A lone tyrosine stands among the acidic and aliphatic side chains of a site made of helices and a strand. It belongs to our target, the plasmid stabilization system protein ParE from the Chryseobacterium group.

The target sequence is: MIRVEITEEAQQDIDNIEEFLLQNWNERVLLNFYDKLENAITILESGKVFFEKYEDTKYRKFLLTKHNTMICDLRADVLYVLRIINNFQNPDDNYESISK

Our binder is a nanobody of 124 residues, which starts as: QVQLVESGGGLVQAGGSLRLSCAASRRASRANGIAWFRQAPGKEREFVAKINRSGSRTTYGDSVKGRFTISRDNAEYLVYLQMDSLKPEDTAVYYCAADWGSFRATAPEDFDYWGQGTQVTVSS

A model of the two together, with the target as the first chain:
Amino acid sequence: MIRVEITEEAQQDIDNIEEFLLQNWNERVLLNFYDKLENAITILESGKVFFEKYEDTKYRKFLLTKHNTMICDLRADVLYVLRIINNFQNPDDNYESISK
Amino acid sequence: QVQLVESGGGLVQAGGSLRLSCAASRRASRANGIAWFRQAPGKEREFVAKINRSGSRTTYGDSVKGRFTISRDNAEYLVYLQMDSLKPEDTAVYYCAADWGSFRATAPEDFDYWGQGTQVTVSS
């Protein structure tokens, strides 16, 4: 089992997604997002996930929903979720935010 | 603002039941999970139970499993701890706390946001 940690930056990304979903959709959609997030964490903890590289970086990506991807960095036995990005945003902007 | 306020504590006889409530601010209600801890005099804080954002996943400490039930009402920003088959060793101050870092945190040092606590006393 792998320990998974959510960074402050990723938590802020979650908060932004929550606000977006409540503003543009409804509570049922938000609760579904939470369940997808919880399921993703469980899958990642299993340690049996094949990670794709995130562009030309050392970071790995994991598809969370149709619209969102988790950007992760595996450090020893801990997988850090660094950001949760929008799949349709400019990759250069996303890369800059996670490399800082 | 993250705020958590416990209520529902009191004196109860062994074998009895009590329900605690944790009123969470809107921000606290959106934590990765909300947990109950307890602390008896002279002892360290002990994990009691934790519930995730949607309420679909719960975790219990070994000493309370089968007797306590955690639940939540997301519309009212409330988390409940139903305590059944109470024992004198359940006597403690009960705290709710919010988990923002790890989805699996159960150690007190992993929680930065705490309520003020509510006293539960179980008489023999």
């Amino acid at each position: 089992m792998i320990r998974v940690e959510i960074t402050e930056e990723a938590q802020q990304d979650i908060d932004n997604i929550e606000e977006f979903l409540l503003q543009n959709w409804n509570e049922r959609v938000l609760l579904n997002f939470y369940d997808k997030l919880e399921n993703a964490i469980t899958i990642l903890e299993s340690g049996k996930v094949f990670f794709e590289k995130y562009e030309d970086t050392k970071y790995r990506k994991f598809l969370l929903t149709k619209h969102n991807t988790m950007i992760c960095d595996l450090r020893a036995d801990v997988l850090y979720v660094l950001r949760i990005i929008n799949n349709f945003q400019n990759p250069d902007d996303n890369y800059e935010s996670i490399s800082k | 603002q993250v705020q958590l306020v416990e209520s529902g504590g009191g004196l109860v006889q062994a074998g009895g039941s009590l329900r605690l409530s944790c009123a969470a601010s809107r921000r606290a209600s959106r934590a990765n999970g909300i947990a109950w801890f307890r602390q008896a005099p002279g002892k360290e804080r002990e994990f009691v139970a934790k519930i995730n954002r949607s309420g679909s996943r719960t975790t219990y400490g070994d000493s309370v499993k089968g007797r306590f039930t955690i639940s939540r009402d997301n519309a009212e920003y409330l988390v409940y701890l139903q305590m059944d088959s109470l024992k004198p060793e359940d006597t403690a101050v009960y705290y709710c706390a919010a988990d923002w870092g790890s989805f699996r945190a159960t150690a007190p040092e992993d929680f930065d946001y705490w309520g003020q606590g509510t006293q539960v006393t179980v008489s023999s």

Numbering runs sequentially along each chain, with no antibody scheme. Every structure here is computed, and every verdict on binding is a prediction drawn from a modelled interface, not a measurement. Each round mutates the best design so far, the current lead.

We begin with R104S in the binder's CDR3. The starting design cannot be placed reliably on the target, so Arg104 has no known partner. Would you rate the mutation positive, negative or null for predicted affinity? Negative, most likely. The variant is just as hard to place, so no contact explains the loss.

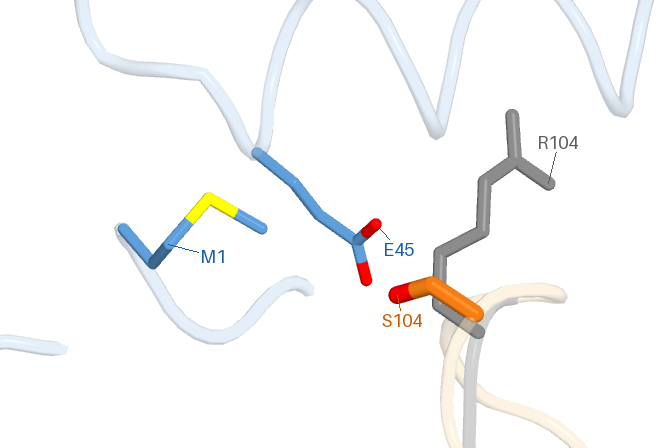
R104S near the target's Met1 and Glu45, with the old binder laid onto the new pose, the old side chain gray, the new one orange and target residues blue. Dashes in these pictures mark polar contacts in a single prediction; the text counts only contacts that most of the models share.

S56Y+R104S adds a CDR2 tyrosine to that mutation, again at a position with no known partner. True or false: the pair is predicted to favor binding? False; it is expected to disfavor it. The added ring brings no dependable docking, and we keep the start.

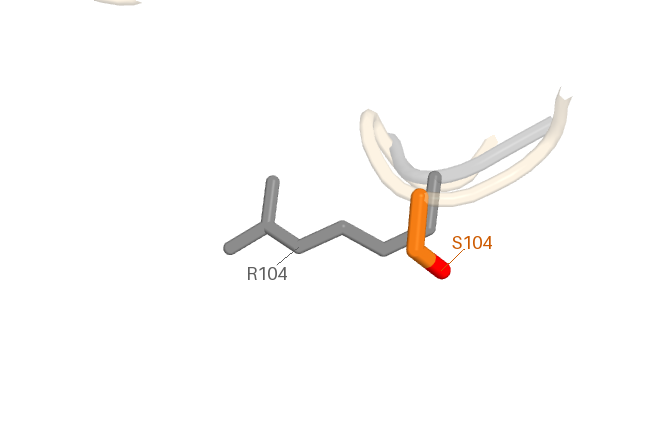
R104S with the old binder laid onto the new pose and no target residue close enough to draw.

N32L+S102T makes a CDR1 asparagine hydrophobic and branches a CDR3 serine, neither having established contacts. Is this variant a stronger predicted binder than the current lead? No, weaker. Its position remains uncertain, and so does the cause.

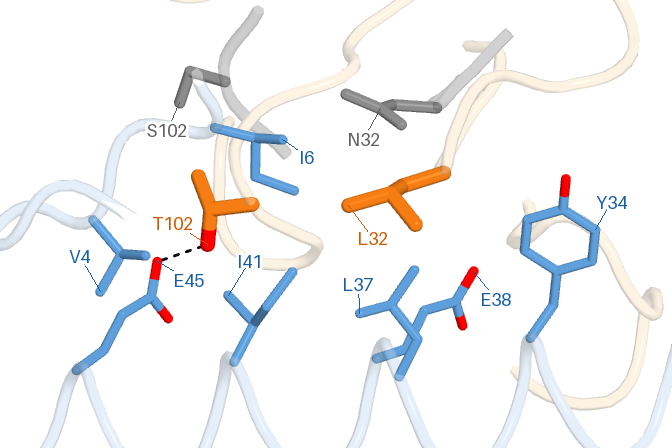
N32L+S102T with target residues including Ile6, Tyr34, Leu37 and Ile41.

S102T+R104S combines two of those CDR3 mutations, still with no contacts to go on. Up, down or flat: where does predicted binding go? Down. Two small hydroxyl side chains leave the nanobody without a settled position.

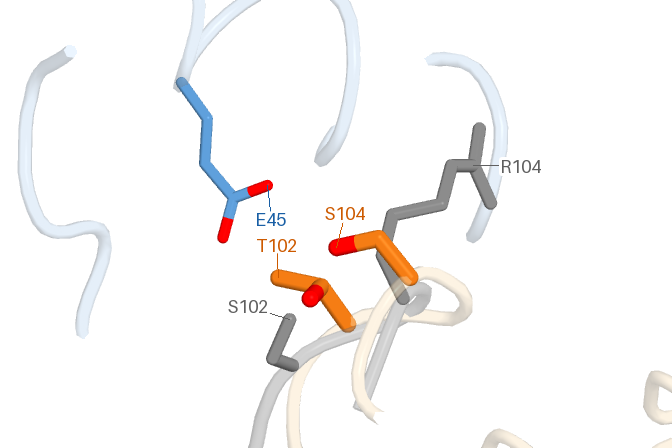
S102T+R104S near the target's Glu45, with the old binder laid onto the new pose.

G101L+S102W puts bulk in place of two small, unplaced CDR3 residues. Is that positive, negative or null for computed affinity? Negative, most likely. Hydrophobic surface helps when it has somewhere to fit, and no convincing fit appears.

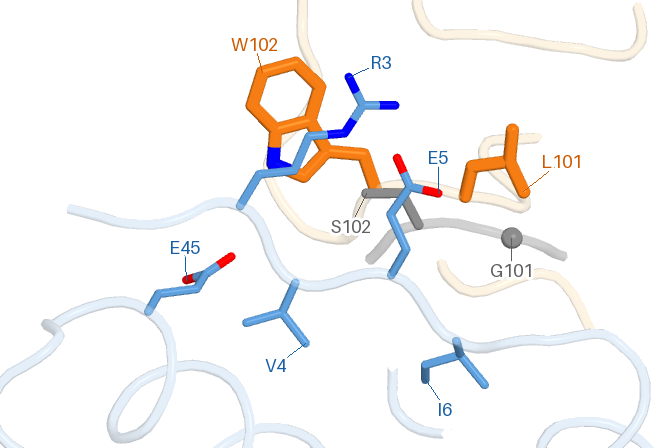
G101L+S102W beside the target's Arg3, Val4, Glu5, Ile6 and Glu45.

R27M+R57K+F103W alters a residue in each CDR, none with a known partner. True or false: these mutations should favor binding in the model? False; they disfavor it. With no trustworthy complex, we cannot say which is responsible.

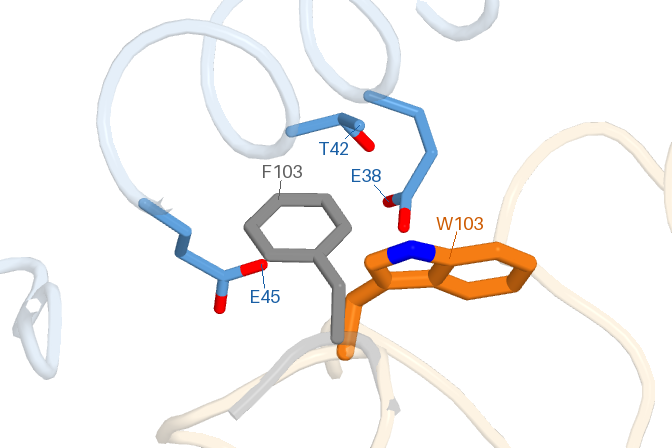
F103W near the target's Glu38, Thr42 and Glu45, with the old binder laid onto the new pose.

G101I alone swaps that flexible CDR3 glycine, its contacts still unknown, for a branched hydrophobe. Is the variant predicted to bind more strongly? No, about equally. Docking stays unresolved, and the start remains the current lead.

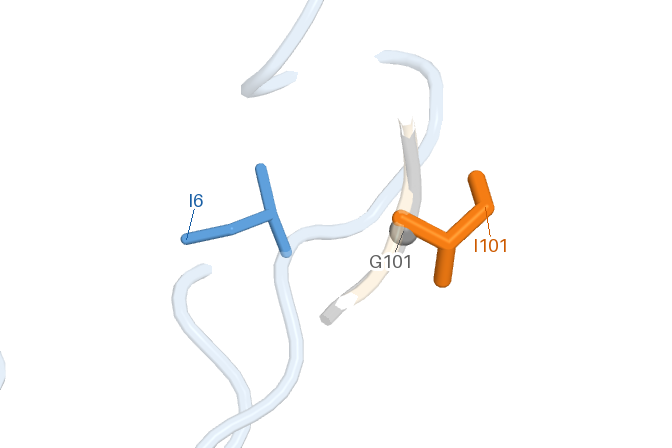
G101I beside the target's Ile6.

G101R+S102T+A105S replaces three small CDR3 residues, all without defined contacts. Does predicted binding go up, down or flat? Up, and all three carry forward. A credible complex appears, in which the binder's Arg101 hydrogen bonds backbone to backbone with the target's Ile6. The binder's Thr102 grazes the target strand from Arg3 to Glu5, and its Ser105 brushes Arg3. Pairing with the strand may anchor the loop, despite the new arginine lying near the like charge of Arg3. No single mutation can claim the gain.

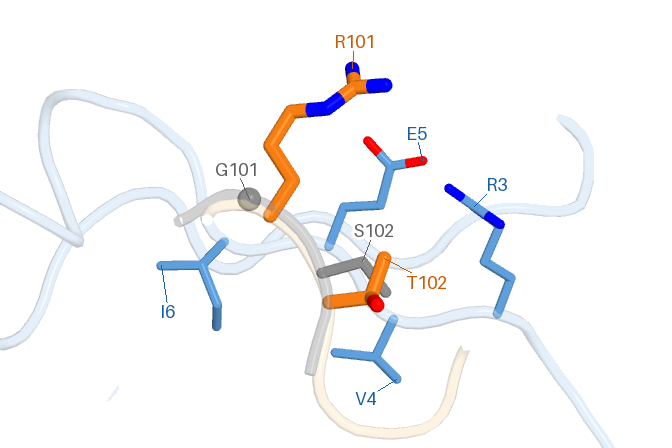
G101R and S102T along the target's Arg3, Val4, Glu5 and Ile6.

N52Q+T58I takes us to CDR2, where Asn52 rests against the target's Glu38 and hydrogen bonds to it, while Thr58 has no lasting target contact. How would you rate the predicted effect on affinity? Negative, most likely. Gln52 only skims Glu38, and Ile58 finds no partner. The binder's Arg53 gains a hydrogen bond to the target's Tyr34, but perhaps too little to offset the looser hold on Glu38.

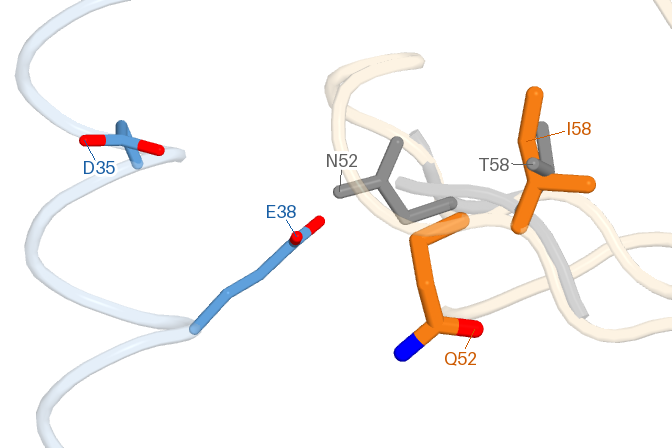
N52Q+T58I with the target's Asp35 and Glu38.

R53F+R104G replaces two binder arginines. Arg53 lies against the target's Tyr34 and forms a salt bridge with Glu18; Arg104 leans on and pairs with the target's Glu45. True or false: this favors modelled binding? False; it strongly disfavors it. The complex loses its defined arrangement. Removing both positive charges from an acidic surface is a plausible cause, though we cannot divide the blame.

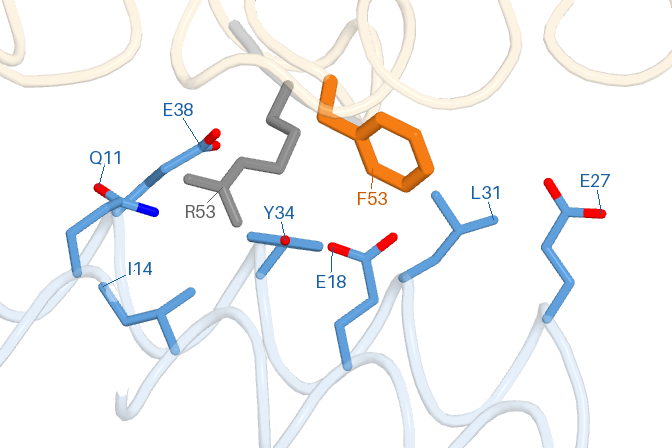
R53F with target residues including Ile14, Glu18, Tyr34 and Glu38.

N32L+N52Q pairs two mutations we have met separately. The binder's Asn32 just reaches the target's Ile6 and Gln11, and Asn52 holds its hydrogen bond to the target's Glu38. Is the variant a stronger predicted binder? Yes, much stronger, and it becomes the current lead. Leu32 settles against Ile6, which the binder's Phe103 leaves, and Gln52 lies against Glu38. The binder's Arg53 and Ser54 gain backbone hydrogen bonds with Glu38, and Ser54 meets the target's Asp35. Better hydrophobic contact and a reseated CDR2 may work together. Each mutation lost in other company, so context seems to matter.

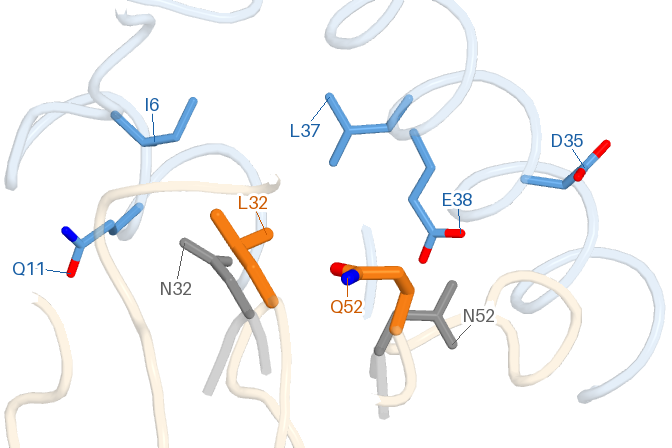
N32L+N52Q with the target's Ile6, Gln11, Asp35, Leu37 and Glu38.

S56Y+R104S returns on this background. The binder's Ser56 hydrogen bonds to the target's Asp35, and Arg104 has its salt bridge to Glu45. Up, down or flat for computed binding? Up, and both are kept. Tyr56 lies against Asp35, which the binder's Ser54 stops pressing on, while Ser104 hydrogen bonds to Glu45. The salt bridge is evidently dispensable here, perhaps because a hydroxyl satisfies the carboxylate while the ring adds contact. The same pair hurt the start, possibly for want of a settled interface to refine.

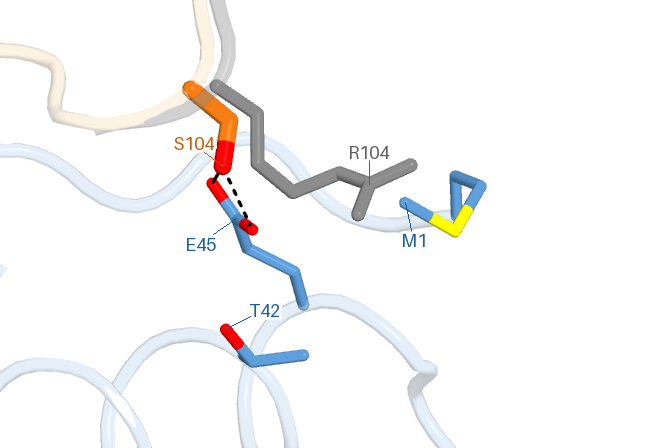
R104S with the target's Met1, Thr42 and Glu45.

Consider R57A+F103K. The binder's Arg57 forms salt bridges with the target's Asp35 and Glu38, rests on Glu38 and hydrogen bonds to the Asp35 backbone. Its Phe103 lies against the target's Glu38 and Ile41. Positive, negative or null for predicted affinity? Strongly negative, most likely. The nanobody can no longer be placed with confidence. Alanine cannot replace the arginine's polar network, and lysine brings charge beside a hydrophobic residue; either could be costly.

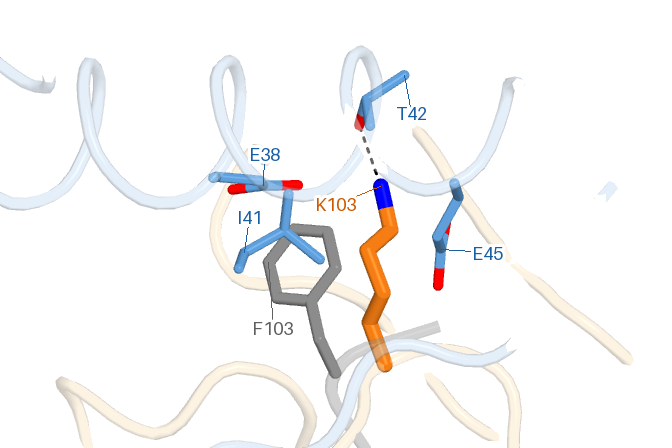
F103K with the target's Glu38, Ile41, Thr42 and Glu45.

Y56H+F103W exchanges two binder rings, the tyrosine on the target's Asp35 and the phenylalanine on Glu38 and Ile41. True or false: the exchange is expected to favor binding? False; it would disfavor it in the model. His56 hydrogen bonds to Asp35, the binder's Ser54 regains contact there, and Trp103 keeps the same neighbors. These contacts do not explain the decline, though the larger ring may fit less comfortably.

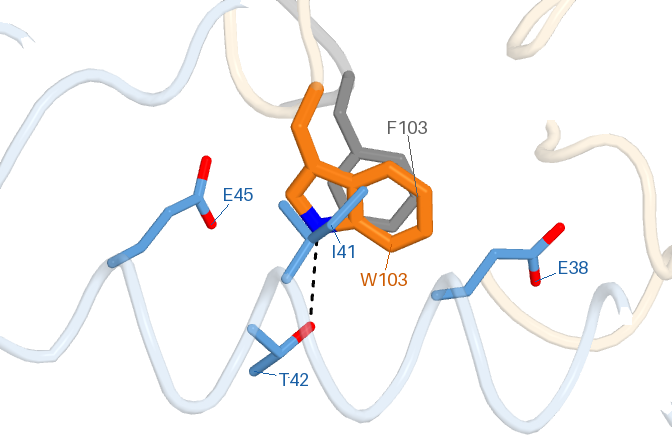
F103W with the target's Glu38, Ile41, Thr42 and Glu45.

F103I changes only that CDR3 phenylalanine against the target's Glu38 and Ile41. Is this a stronger predicted binder than the current lead? Yes, stronger, and we adopt it. Ile103 nestles among the target's Ile6, Leu37 and Ile41. The binder's Leu32 shifts from Ile6 to Ile14, its Ser54 returns to Asp35, and its Trp100 no longer rests against Gln11. With the mutation isolated, we can infer that a compact aliphatic side chain suits this patch, consistent with the setbacks involving tryptophan and lysine.

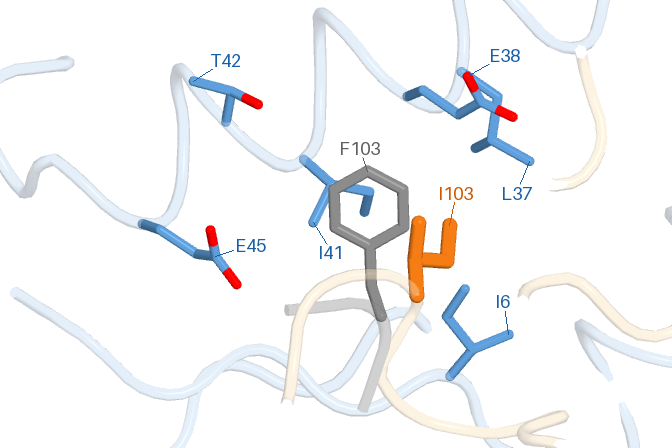
F103I with target residues including Ile6, Leu37 and Ile41.

R30L+S54M+R101G spans all three loops. The binder's Arg30 forms salt bridges with the target's Glu18 and Glu19. Ser54 sits against the target's Tyr34 and Asp35 and hydrogen bonds to Glu38, and Arg101 makes the backbone bond to Ile6 near Arg3. Which way does predicted binding move? Far down. No dependable complex survives. Leucine cannot pair with glutamates, methionine may crowd the helix, and glycine may loosen CDR3, outweighing any relief of repulsion from Arg3.

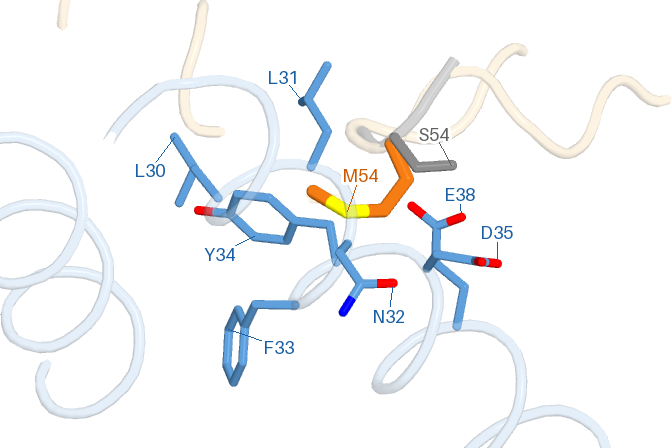
S54M near the target's Tyr34, Asp35 and Glu38, with the variant laid onto the earlier design's pose.

S54G+S104E replaces two binder serines, one nestled by the target's Tyr34, Asp35 and Glu38, the other hydrogen bonded to Glu45. Would you rate this positive, negative or null for modelled affinity? Strongly negative, most likely. The placement again becomes unreliable. Glycine gives up a hydroxyl, and glutamate would face another negative charge at Glu45, so both are reasonable suspects.

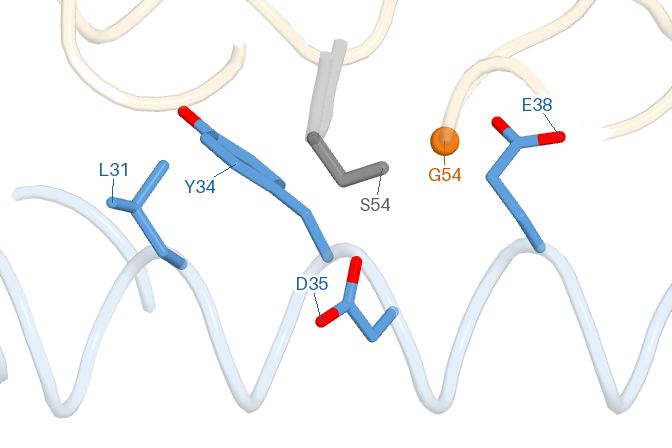
S54G with the target's Leu31, Tyr34, Asp35 and Glu38.

T102E+D110E stays within CDR3. Thr102 lightly contacts the target's Arg3, Val4, Ile41 and Glu45, while Asp110 forms a salt bridge with Arg3. True or false: the two glutamates favor predicted binding? False; they disfavor it greatly. Glu102 takes over the salt bridge with Arg3, and Glu110 loses steady contact. The binder's Arg101 moves away from Arg3, but its Ile103 comes off Ile6 and its Leu32 off Ile14. The new charge pair may pull the loop out of place at the cost of hydrophobic packing.

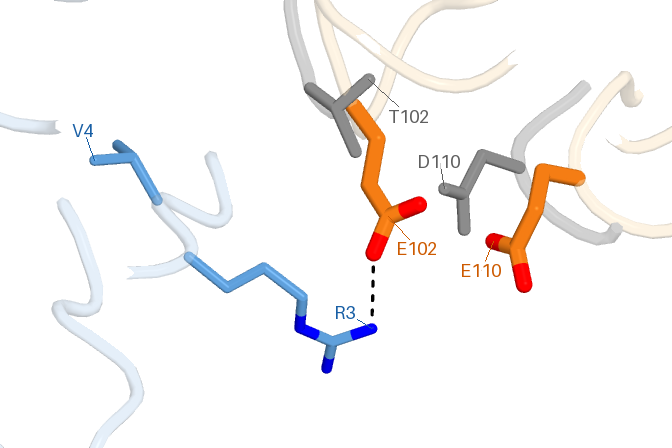
T102E+D110E with the target's Arg3 and Val4.

The best design is therefore the lead established by F103I, carrying N32L+N52Q+S56Y+G101R+S102T+F103I+R104S+A105S. It has a confidently modelled interface and is predicted to bind far better than the start.

Its sequence is: QVQLVESGGGLVQAGGSLRLSCAASRRASRALGIAWFRQAPGKEREFVAKIQRSGYRTTYGDSVKGRFTISRDNAEYLVYLQMDSLKPEDTAVYYCAADWRTISSTAPEDFDYWGQGTQVTVSS

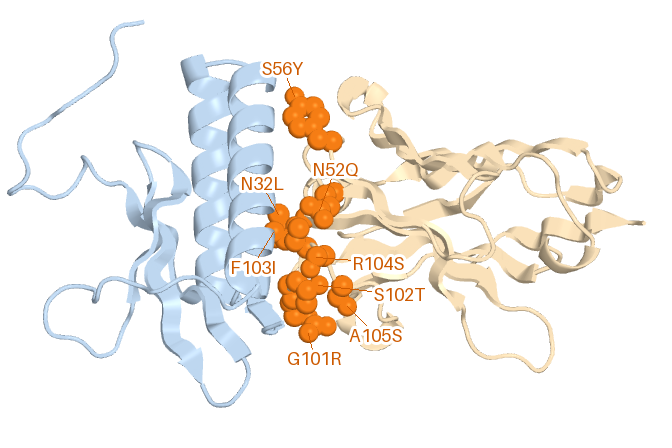
The whole final complex, with the target pale blue, the binder pale orange and side chains that differ from the start as orange spheres.

So what does this target want? The predictions favor aliphatic side chains on its hydrophobic residues: isoleucine at binder position 103 against Ile6, Leu37 and Ile41, and leucine at 32 against Ile14 and Tyr34. Along the target's strand, they favor a backbone bond from binder position 101 to Ile6, with the binder's Asp110 pairing with Arg3.

On the acidic helices, the favored design keeps arginines at binder positions 27 for Asp15, 30 for Glu18 and Glu19, 53 for Glu18 and Tyr34, and 57 for Asp35 and Glu38. Neutral polar residues complete the fit, with the binder's Gln52 and Ser54 at Glu38, Tyr56 on Asp35, and Ser104 at Glu45.

The predictions discourage stripping arginines 30, 53 or 57, replacing Ser54, putting tryptophan or lysine at 103, and adding acids at 102 or 104. These warnings all come from combined mutations, so they are less certain than the preference for isoleucine over phenylalanine at binder position 103.